The target is a MoaD/ThiS family protein from Alphaproteobacteria.

Target sequence: MLHIRYFASLRDQMGRTEESLETTASTPKALIAELQARDRQAELLGEPFVRIIINDEIAELESPLSPGDTVAFCPPFSGG

Starting design, a minibinder: SRAARRAAEARRLRRRGDQLLRDMEAAGVDPRRVRRLRRMVRGATTVEDAGLALMRLEDTLERHRRAQQ

In silico complex, binder last:
């Protein structure tokens, strides 16, 4: 079970702020592919500059995931 | 220079992070979580990482406040 959070504008684009997913995905790359297979709106998660936080740590597409982790997807930061 | 401007921007974002962390303390966010998030802010040396840290902090505070309503 993974807990997924969508930050900022991604909340509106995905139509939800969070979801839980029973999955065997062991990396955010695999998780994104699984979400995209289920939901056309998740195509935006594969766009460049979408960032990832696993729990309270900045992460990358190949970072390891464990059961119970929270994965946050963040849009690119625009400065001021 | 470009590097100096980016470093200054990262510092500004980290200072905003410090204020959000104080707001979380005042709002009653679990002190253990605040300490972890503070470490993330302090380690965010690029503009990109500092901005990402701010989004995480804002999301945490927003969810906490909603849960208290």
């Amino acid at each position: 079970m993974l807990h997924i959070r969508y930050f900022a504008s991604l909340r509106d684009q995905m139509g939800r702020t969070e979801e839980s997913l029973e999955t065997t995905a062991s990396t955010p790359k695999a998780l994104i592919a699984e979400l995209q297979a289920r939901d056309r709106q998740a195509e935006l998660l594969g766009e460049p500059f979408v960032r990832i936080i696993i729990n309270d740590e900045i992460a990358e597409l190949e970072s390891p995931l464990s059961p119970g982790d929270t994965v946050a997807f963040c849009p690119p930061f625009s400065g001021g | 220079s470009r590097a100096a401007r980016r470093a200054a921007e990262a510092r500004r974002l980290r200072r905003r992070g410090d204020q959000l962390l104080r707001d979380m303390e005042a709002a009653g966010v679990d002190p253990r979580r605040v300490r972890r998030l503070r470490r993330m802010v302090r380690g965010a040396t690029t503009v990109e990482d500092a901005g990402l840290a701010l989004m995480r902090l804002e999301d945490t505070l927003e969810r906490h406040r909603r849960a208290q309503q």

Nothing here was measured: the structures and the binding outcomes alike are computational predictions.

## Variant 1: D49Q and R63I

Give me a call on D49Q with R63I, both in the binder's helix 3: keep, cut, or indifferent?

Result: Cut; predicted binding worsens, and the starting design remains the working design. Before the changes, the binder's D49 forms a salt bridge with the target's R51 and packs against its I58. The binder's R63 pairs with the target's E18, though it also lies near the like-charged R5. Glutamine and isoleucine carry no charge, so lost charge pairing is a likely reason. The variant's complex isn't predicted reliably enough to read new contacts.

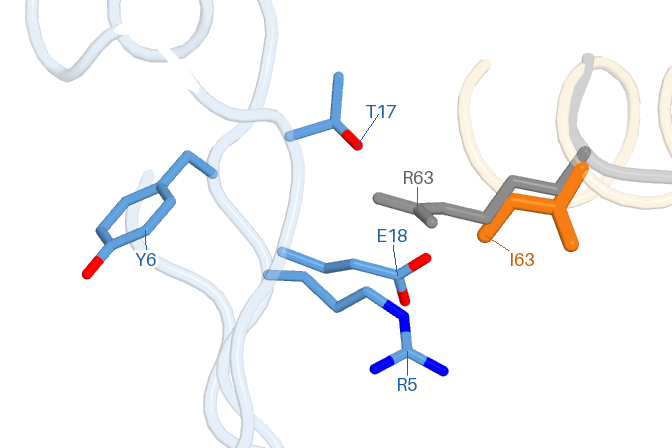
Close-up of R63I, laid onto the starting design's pose, with the old side chain gray, the new one orange, and the target's R5, Y6, T17 and E18 blue. Each close-up shows one of several predicted models, with close polar atoms joined by dashes; the text follows the consensus of the predictions, so the two can differ.

## Variant 2: G51Y and R56V

Does pairing G51Y with R56V, again in helix 3, make the binder–target association less stable?

Result: No, the modelled association becomes far more stable, and both changes are carried forward. G51 has almost no contact with the target's F77, while Y51 packs against it. R56 packs on the target's F7 and I53 and forms a salt bridge with D56; V56 gives up that bridge but keeps the packing. Nearby, the binder's M55 gains contact with the target's A8 and C74. The added aromatic and greasy contact probably outweighs the lost bridge, but the pair doesn't show which change matters more.

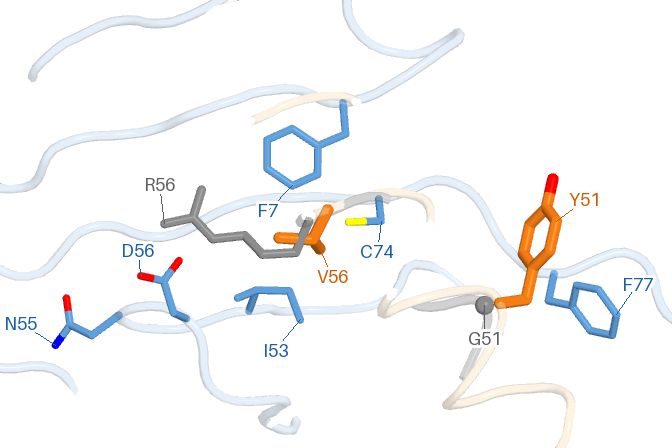
Close-up of R56V and G51Y beside the target's F7, I53, N55, D56, C74 and F77.

## Variant 3: R36G and E48Q

Is the effect of R36G, in helix 2, and E48Q, in helix 3, on affinity positive, negative, or null?

Result: Negative, by prediction; neither change is kept. The binder's R36 forms a salt bridge with the target's D56, and G36 is left with only a faint touch there. Position 48 packs on the target's F77 either way. Since glycine has no side chain to carry a charge, the missing bridge is the likelier cost, though E48Q isn't cleared by this test.

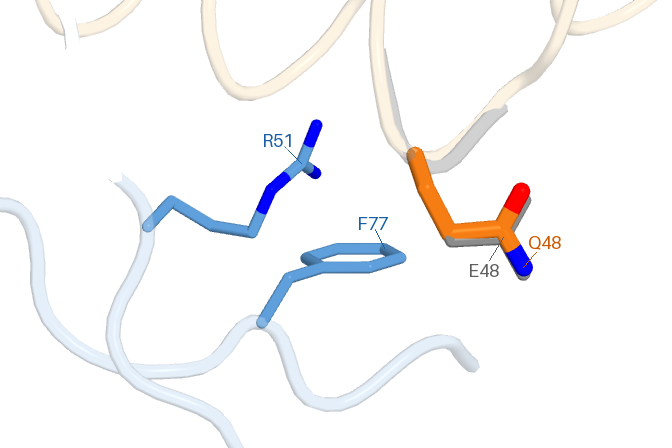
Close-up of E48Q beside the target's R51 and F77.

## Variant 4: R36W and Y51F

Could R36W, made together with Y51F, weaken the interaction with the target?

Result: Yes, it likely weakens it, and by a large margin, so the working design stands. In that design the binder's R36 pairs with the target's D56, and Y51 packs on F77. Tryptophan is large but uncharged, so it cannot replace the salt bridge; that may be part of the cost. The variant's pose is too uncertain to show where either new side chain goes.

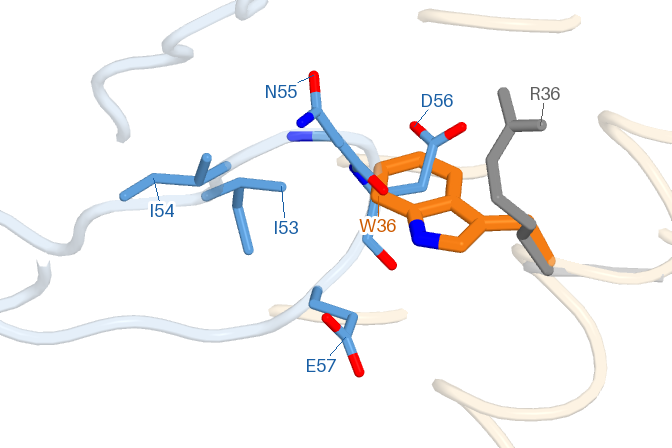
Close-up of R36W, laid onto the earlier design's pose, beside the target's I53, I54, N55, D56 and E57.

## Variant 5: R36L and V47E

Will the target be bound less tightly after R36L and V47E, the second of these in helix 3?

Result: Yes, far less tightly, according to the model, and both changes are dropped. R36 again loses its charge, and with it the means to pair with the target's D56. The binder's V47 packs on the target's F77, a greasy aromatic ring. Glutamate brings a charge to that spot, which is probably a poor match. No dependable pose comes out, so the two effects can't be separated.

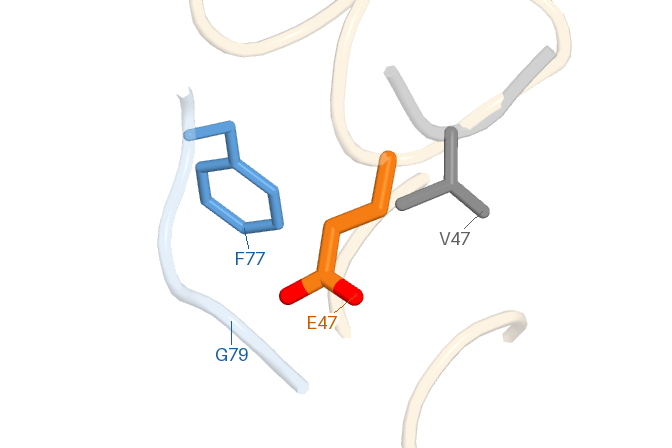
Close-up of V47E beside the target's F77 and G79.

## Variant 6: D49Q and R63Y

Does the variant with D49Q and R63Y show enhanced affinity over the working design?

Result: No, predicted affinity is much diminished, and neither change is adopted. The binder's D49 bridges to the target's R51 and packs on I58, whereas Q49 holds no lasting contact. R63 lies near the target's R5, packs on R5 and T17, and hydrogen-bonds to the backbone of Y6 and T17. Y63 keeps only the packing on R5. Lost polar contacts at both positions fit the result, and M55 also loses the target's A8.

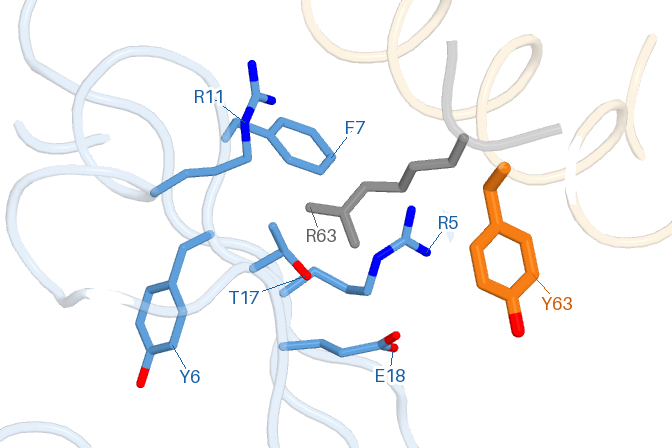
Close-up of R63Y beside the target's R5, Y6, F7, R11, T17 and E18.

## Variant 7: R33L and V56I

Give me a call on R33L, in helix 2, with V56I, in helix 3: keep, cut, or indifferent?

Result: Cut; predicted binding worsens greatly, and the working design is unchanged. The binder's R33 forms a salt bridge with the target's D56, despite having the like-charged R5 close by. L33 only grazes D56. I56 packs on the target's F7 and I53, just as V56 does. The uncharged leucine is therefore the likelier problem, though the pair doesn't prove it.

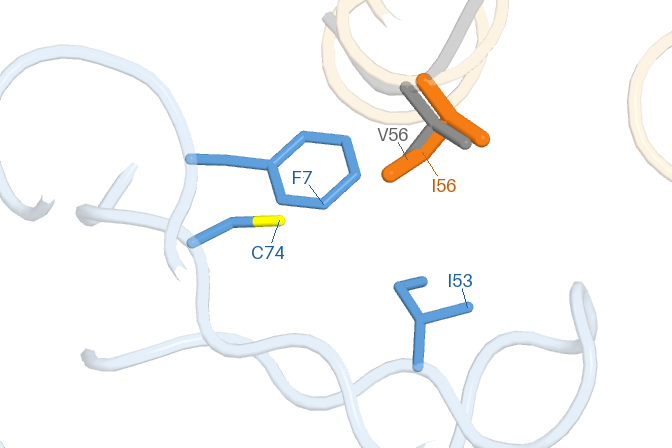
Close-up of V56I beside the target's F7, I53 and C74.

## Variant 8: Y51G and V56I

Does Y51G, combined with V56I, make the binder–target association less stable?

Result: No, its computed stability is about the same, so the working design stays as it is. Y51 packs on the target's F77, and G51 scarcely reaches it. I56 keeps its hold on F7 and I53. The binder's E48 also loses F77, and M55 loses A8 and C74. So much lost contact would suggest a penalty; the contacts don't explain why none appears.

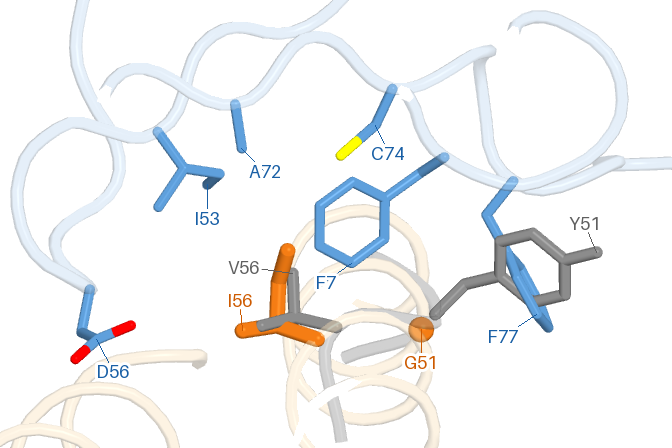
Close-up of V56I and Y51G beside the target's F7, I53, D56, A72, C74 and F77.

## Variant 9: V56I and E62R

Is the effect of V56I with E62R, both in helix 3, on affinity positive, negative, or null?

Result: Negative, by prediction, and neither change is carried forward. I56 again keeps the packing on the target's F7 and I53. The binder's E62 forms a salt bridge with the target's R11, while R62 settles on nothing. The binder's D59 loses its own bridge to R11, and M55 loses A8 and P75. Placing a positive charge where a negative one had paired with arginine is the likely fault.

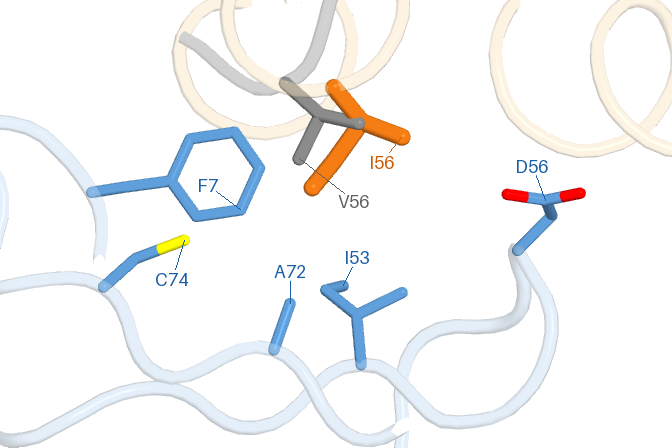
Close-up of V56I beside the target's F7, I53, D56, A72 and C74.

## Variant 10: M40N and L52S

Could M40N, in helix 2, and L52S, in helix 3, weaken the interaction with the target?

Result: Unlikely; together they are predicted to strengthen it greatly, and both join the working design. The binder's M40 packs on the target's I58. N40 instead hydrogen-bonds to E57 and to the backbone of D56, so a polar side chain seems to suit this loop. L52 packs on the target's R51, I53, I58 and C74, while S52 hardly meets them. Elsewhere, L13 regains F77, Y51 reaches C74, and E48's backbone hydrogen-bonds to R51. Why the loss of leucine's packing is tolerated remains unclear.

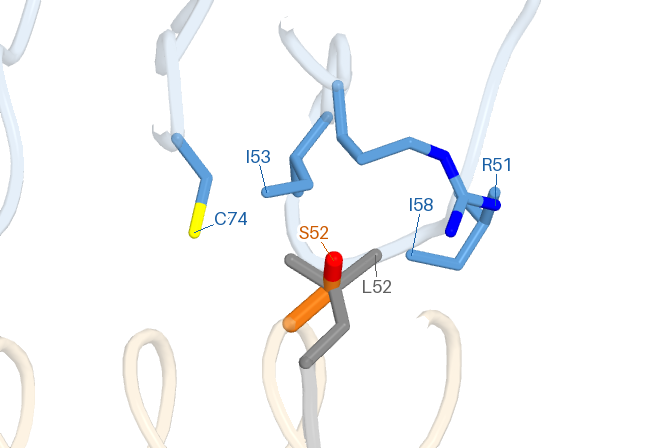
Close-up of L52S beside the target's R51, I53, I58 and C74.

## Variant 11: E48R and S52D

Will the target be bound less tightly after E48R and S52D?

Result: Yes, far less tightly in the prediction, so both changes are left out. On paper, contacts increase. The binder's R48 hydrogen-bonds to the backbone of the target's F49, C74 and P75 and packs on R51 and P76, while D52 forms a salt bridge with R51. Against that, R48 brings like charge close to R51, and Y51 loses P76. Repulsion may contribute, but the contacts don't account for so large a drop.

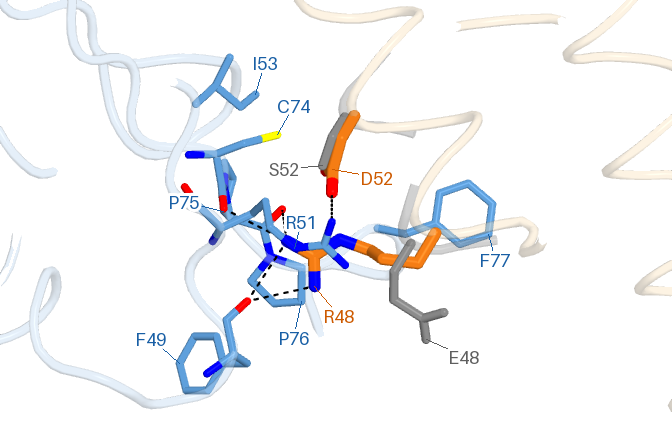
Close-up of E48R and S52D beside the target's F49, R51, I53, C74, P75, P76 and F77.

## Variant 12: N40R and V47I

Does the variant with N40R and V47I show enhanced affinity over the working design?

Result: No, predicted affinity is diminished, and N40 and V47 both stay. R40 keeps the hydrogen bond to the backbone of the target's D56, but swaps the one to E57 for packing on E57 and I58. I47 still packs on F77, as V47 does. The lost hydrogen bond may matter, yet these contacts explain the decline only in part.

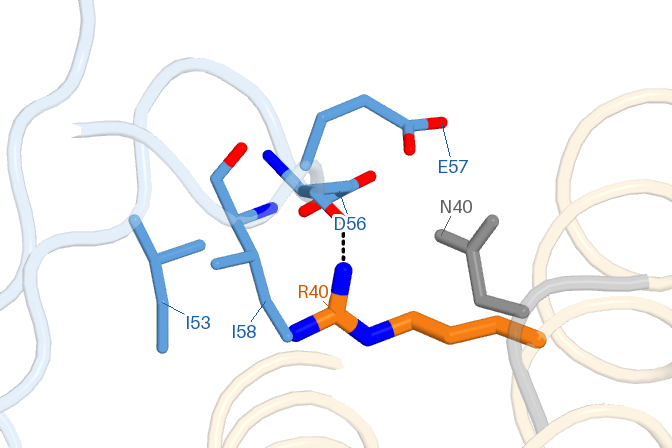
Close-up of N40R beside the target's I53, D56, E57 and I58.

## Variant 13: D49N and E58R

Give me a call on D49N with E58R, both in helix 3: keep, cut, or indifferent?

Result: Keep; predicted binding improves, and the working design takes on both changes. The binder's D49 has a salt bridge with the target's R51, which N49 replaces with a hydrogen bond. E58 has no lasting contact, whereas R58 comes close to the like-charged R11. Neither exchange looks like an obvious gain, so the contacts leave the improvement unexplained.

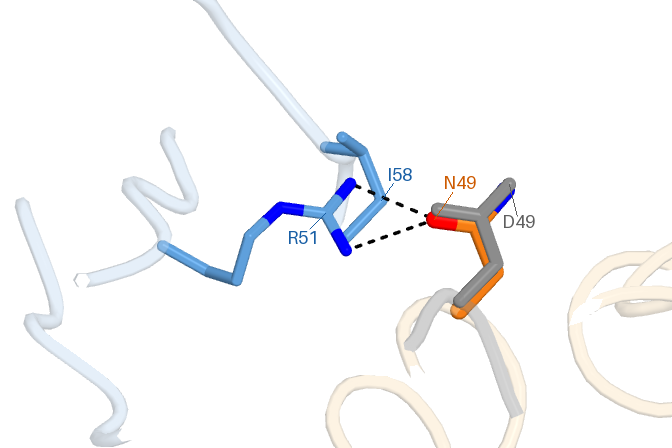
Close-up of D49N beside the target's R51 and I58.

## Variant 14: R33G and D59E

Does R33G, together with D59E in helix 3, make the binder–target association less stable?

Result: Yes, the modelled association becomes far less stable, and both changes are rejected. The binder's R33 bridges to the target's D56, and G33 has nothing to offer in its place. D59 pairs with the target's R5 and packs on F7. E59 keeps F7 but pairs with R11 instead. The bridge to D56 is probably a real loss; whether the switch of partner at 59 also hurts is open.

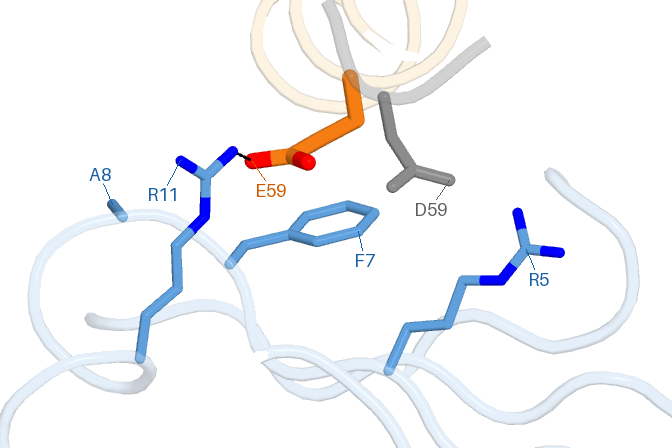
Close-up of D59E beside the target's R5, F7, A8 and R11.

## Variant 15: N40K and R63Y

Is the effect of N40K with R63Y on affinity positive, negative, or null?

Result: Negative, and strongly so by prediction; the working design keeps N40 and R63. N40 hydrogen-bonds to the target's E57 and to the backbone of D56. R63 pairs with the target's E18 and packs on R5. Tyrosine lacks the charge to pair with E18, a plausible part of the cost. The pose isn't trustworthy enough to show what K40 does.

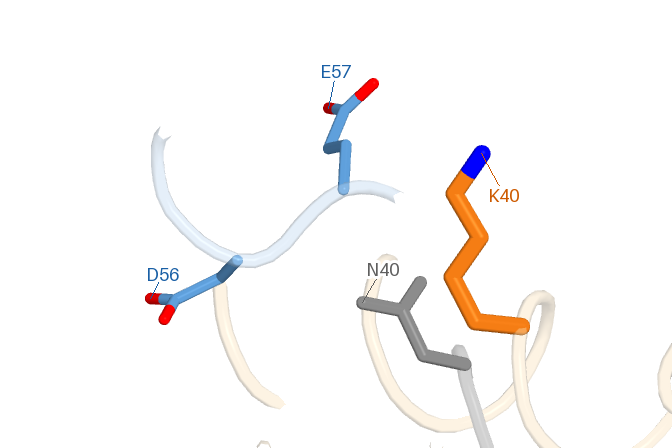
Close-up of N40K beside the target's D56 and E57.

## Variant 16: Y51A and S52L

Could Y51A with S52L weaken the interaction with the target?

Result: Yes, it likely weakens it severely, so neither change goes forward. The binder's Y51 packs on the target's C74, P76 and F77, while A51 retains only F77. L52 does gain packing on R51, I53, I58 and C74, and R36 and R39 find new polar contacts with the target's E57 or the N55 backbone. But L13 loses F77, and N40 loses its hydrogen bond to E57. Alanine's small size probably costs more than leucine returns.

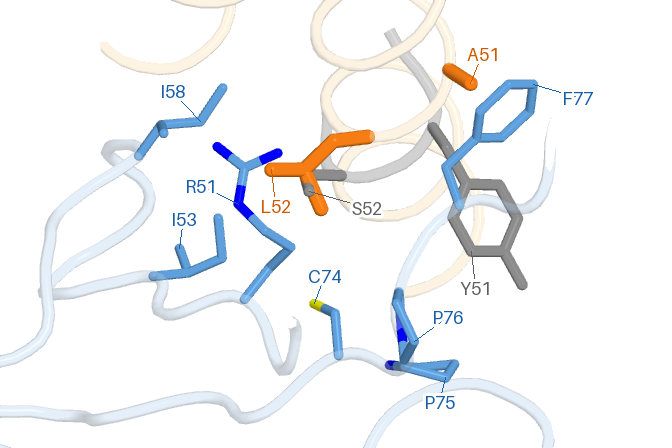
Close-up of S52L and Y51A beside the target's R51, I53, I58, C74, P75, P76 and F77.

## Variant 17: N49Y and S52D

Will the target be bound less tightly after N49Y and S52D?

Result: Yes, far less tightly by prediction, and both changes are discarded. The binder's N49 hydrogen-bonds to the target's R51, and the small S52 lies beside R51, I53, I58 and C74 with little real contact. Tyrosine is much bulkier than asparagine and may not fit there. No reliable pose emerges to test that idea.

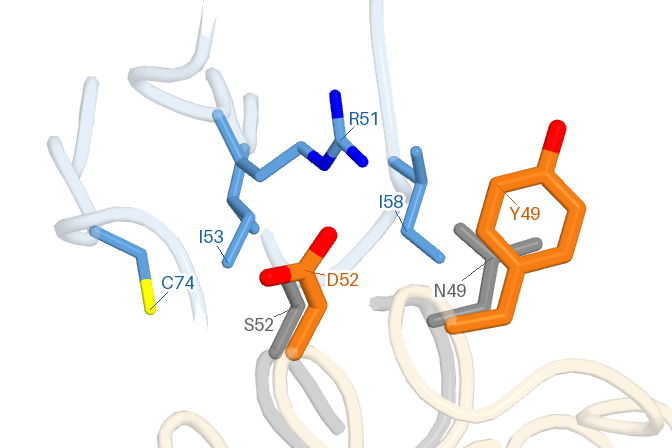
Close-up of S52D and N49Y beside the target's R51, I53, I58 and C74.

## The final design

The best design overall is the one set by variant 13. It carries M40N, D49N, G51Y, L52S, R56V and E58R, and is predicted to bind far better than the start.

Final design: SRAARRAAEARRLRRRGDQLLRDMEAAGVDPRRVRRLRRNVRGATTVENAYSALMVLRDTLERHRRAQQ

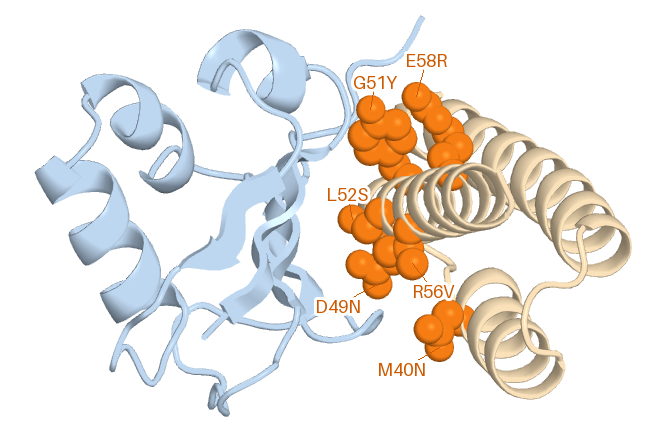
The whole final complex, with the target pale blue, the binder pale orange, and the side chains that differ from the start shown as orange spheres.

## What this target wants from a binder

Every variant changes two positions at once, so these lessons are what the predictions favor, not proof for any single residue.

Start with charge. The target's D56 favors arginine at binder positions 33 and 36: every replacement tried there, whether glycine, leucine or tryptophan, sits in a losing variant. R63 follows the same pattern near the target's E18, with isoleucine and tyrosine both losing. On the other side, the target's R11 favors a negative residue at 62, and arginine there does poorly. D59, which pairs with R5, is best left alone on the little evidence available.

Next, the greasy surface. The target's F77 favors a hydrophobic residue at 47, with glutamate a poor choice. F7 and I53 accept valine at 56; isoleucine keeps the same contacts, but its results range from flat to far worse depending on its partner. Tyrosine at 51 reaches F77, C74 and P76. Its value is less certain, because glycine with V56I came out even, although alanine with S52L lost badly later.

Finally, the polar edge. Position 40 favors asparagine, which hydrogen-bonds around D56 and E57, over lysine or arginine. Position 49, facing the target's R51, favors a short polar side chain: asparagine arrives in a winning pair, while glutamine and tyrosine appear only in losing ones. Position 52 favors small serine over aspartate or leucine, and 48 favors its original glutamate, for reasons the contacts don't settle.

What should a designer avoid? Removing the arginines that face D56, putting positive charge at 62, placing charge against F77, and assuming that more contacts always mean better predicted binding.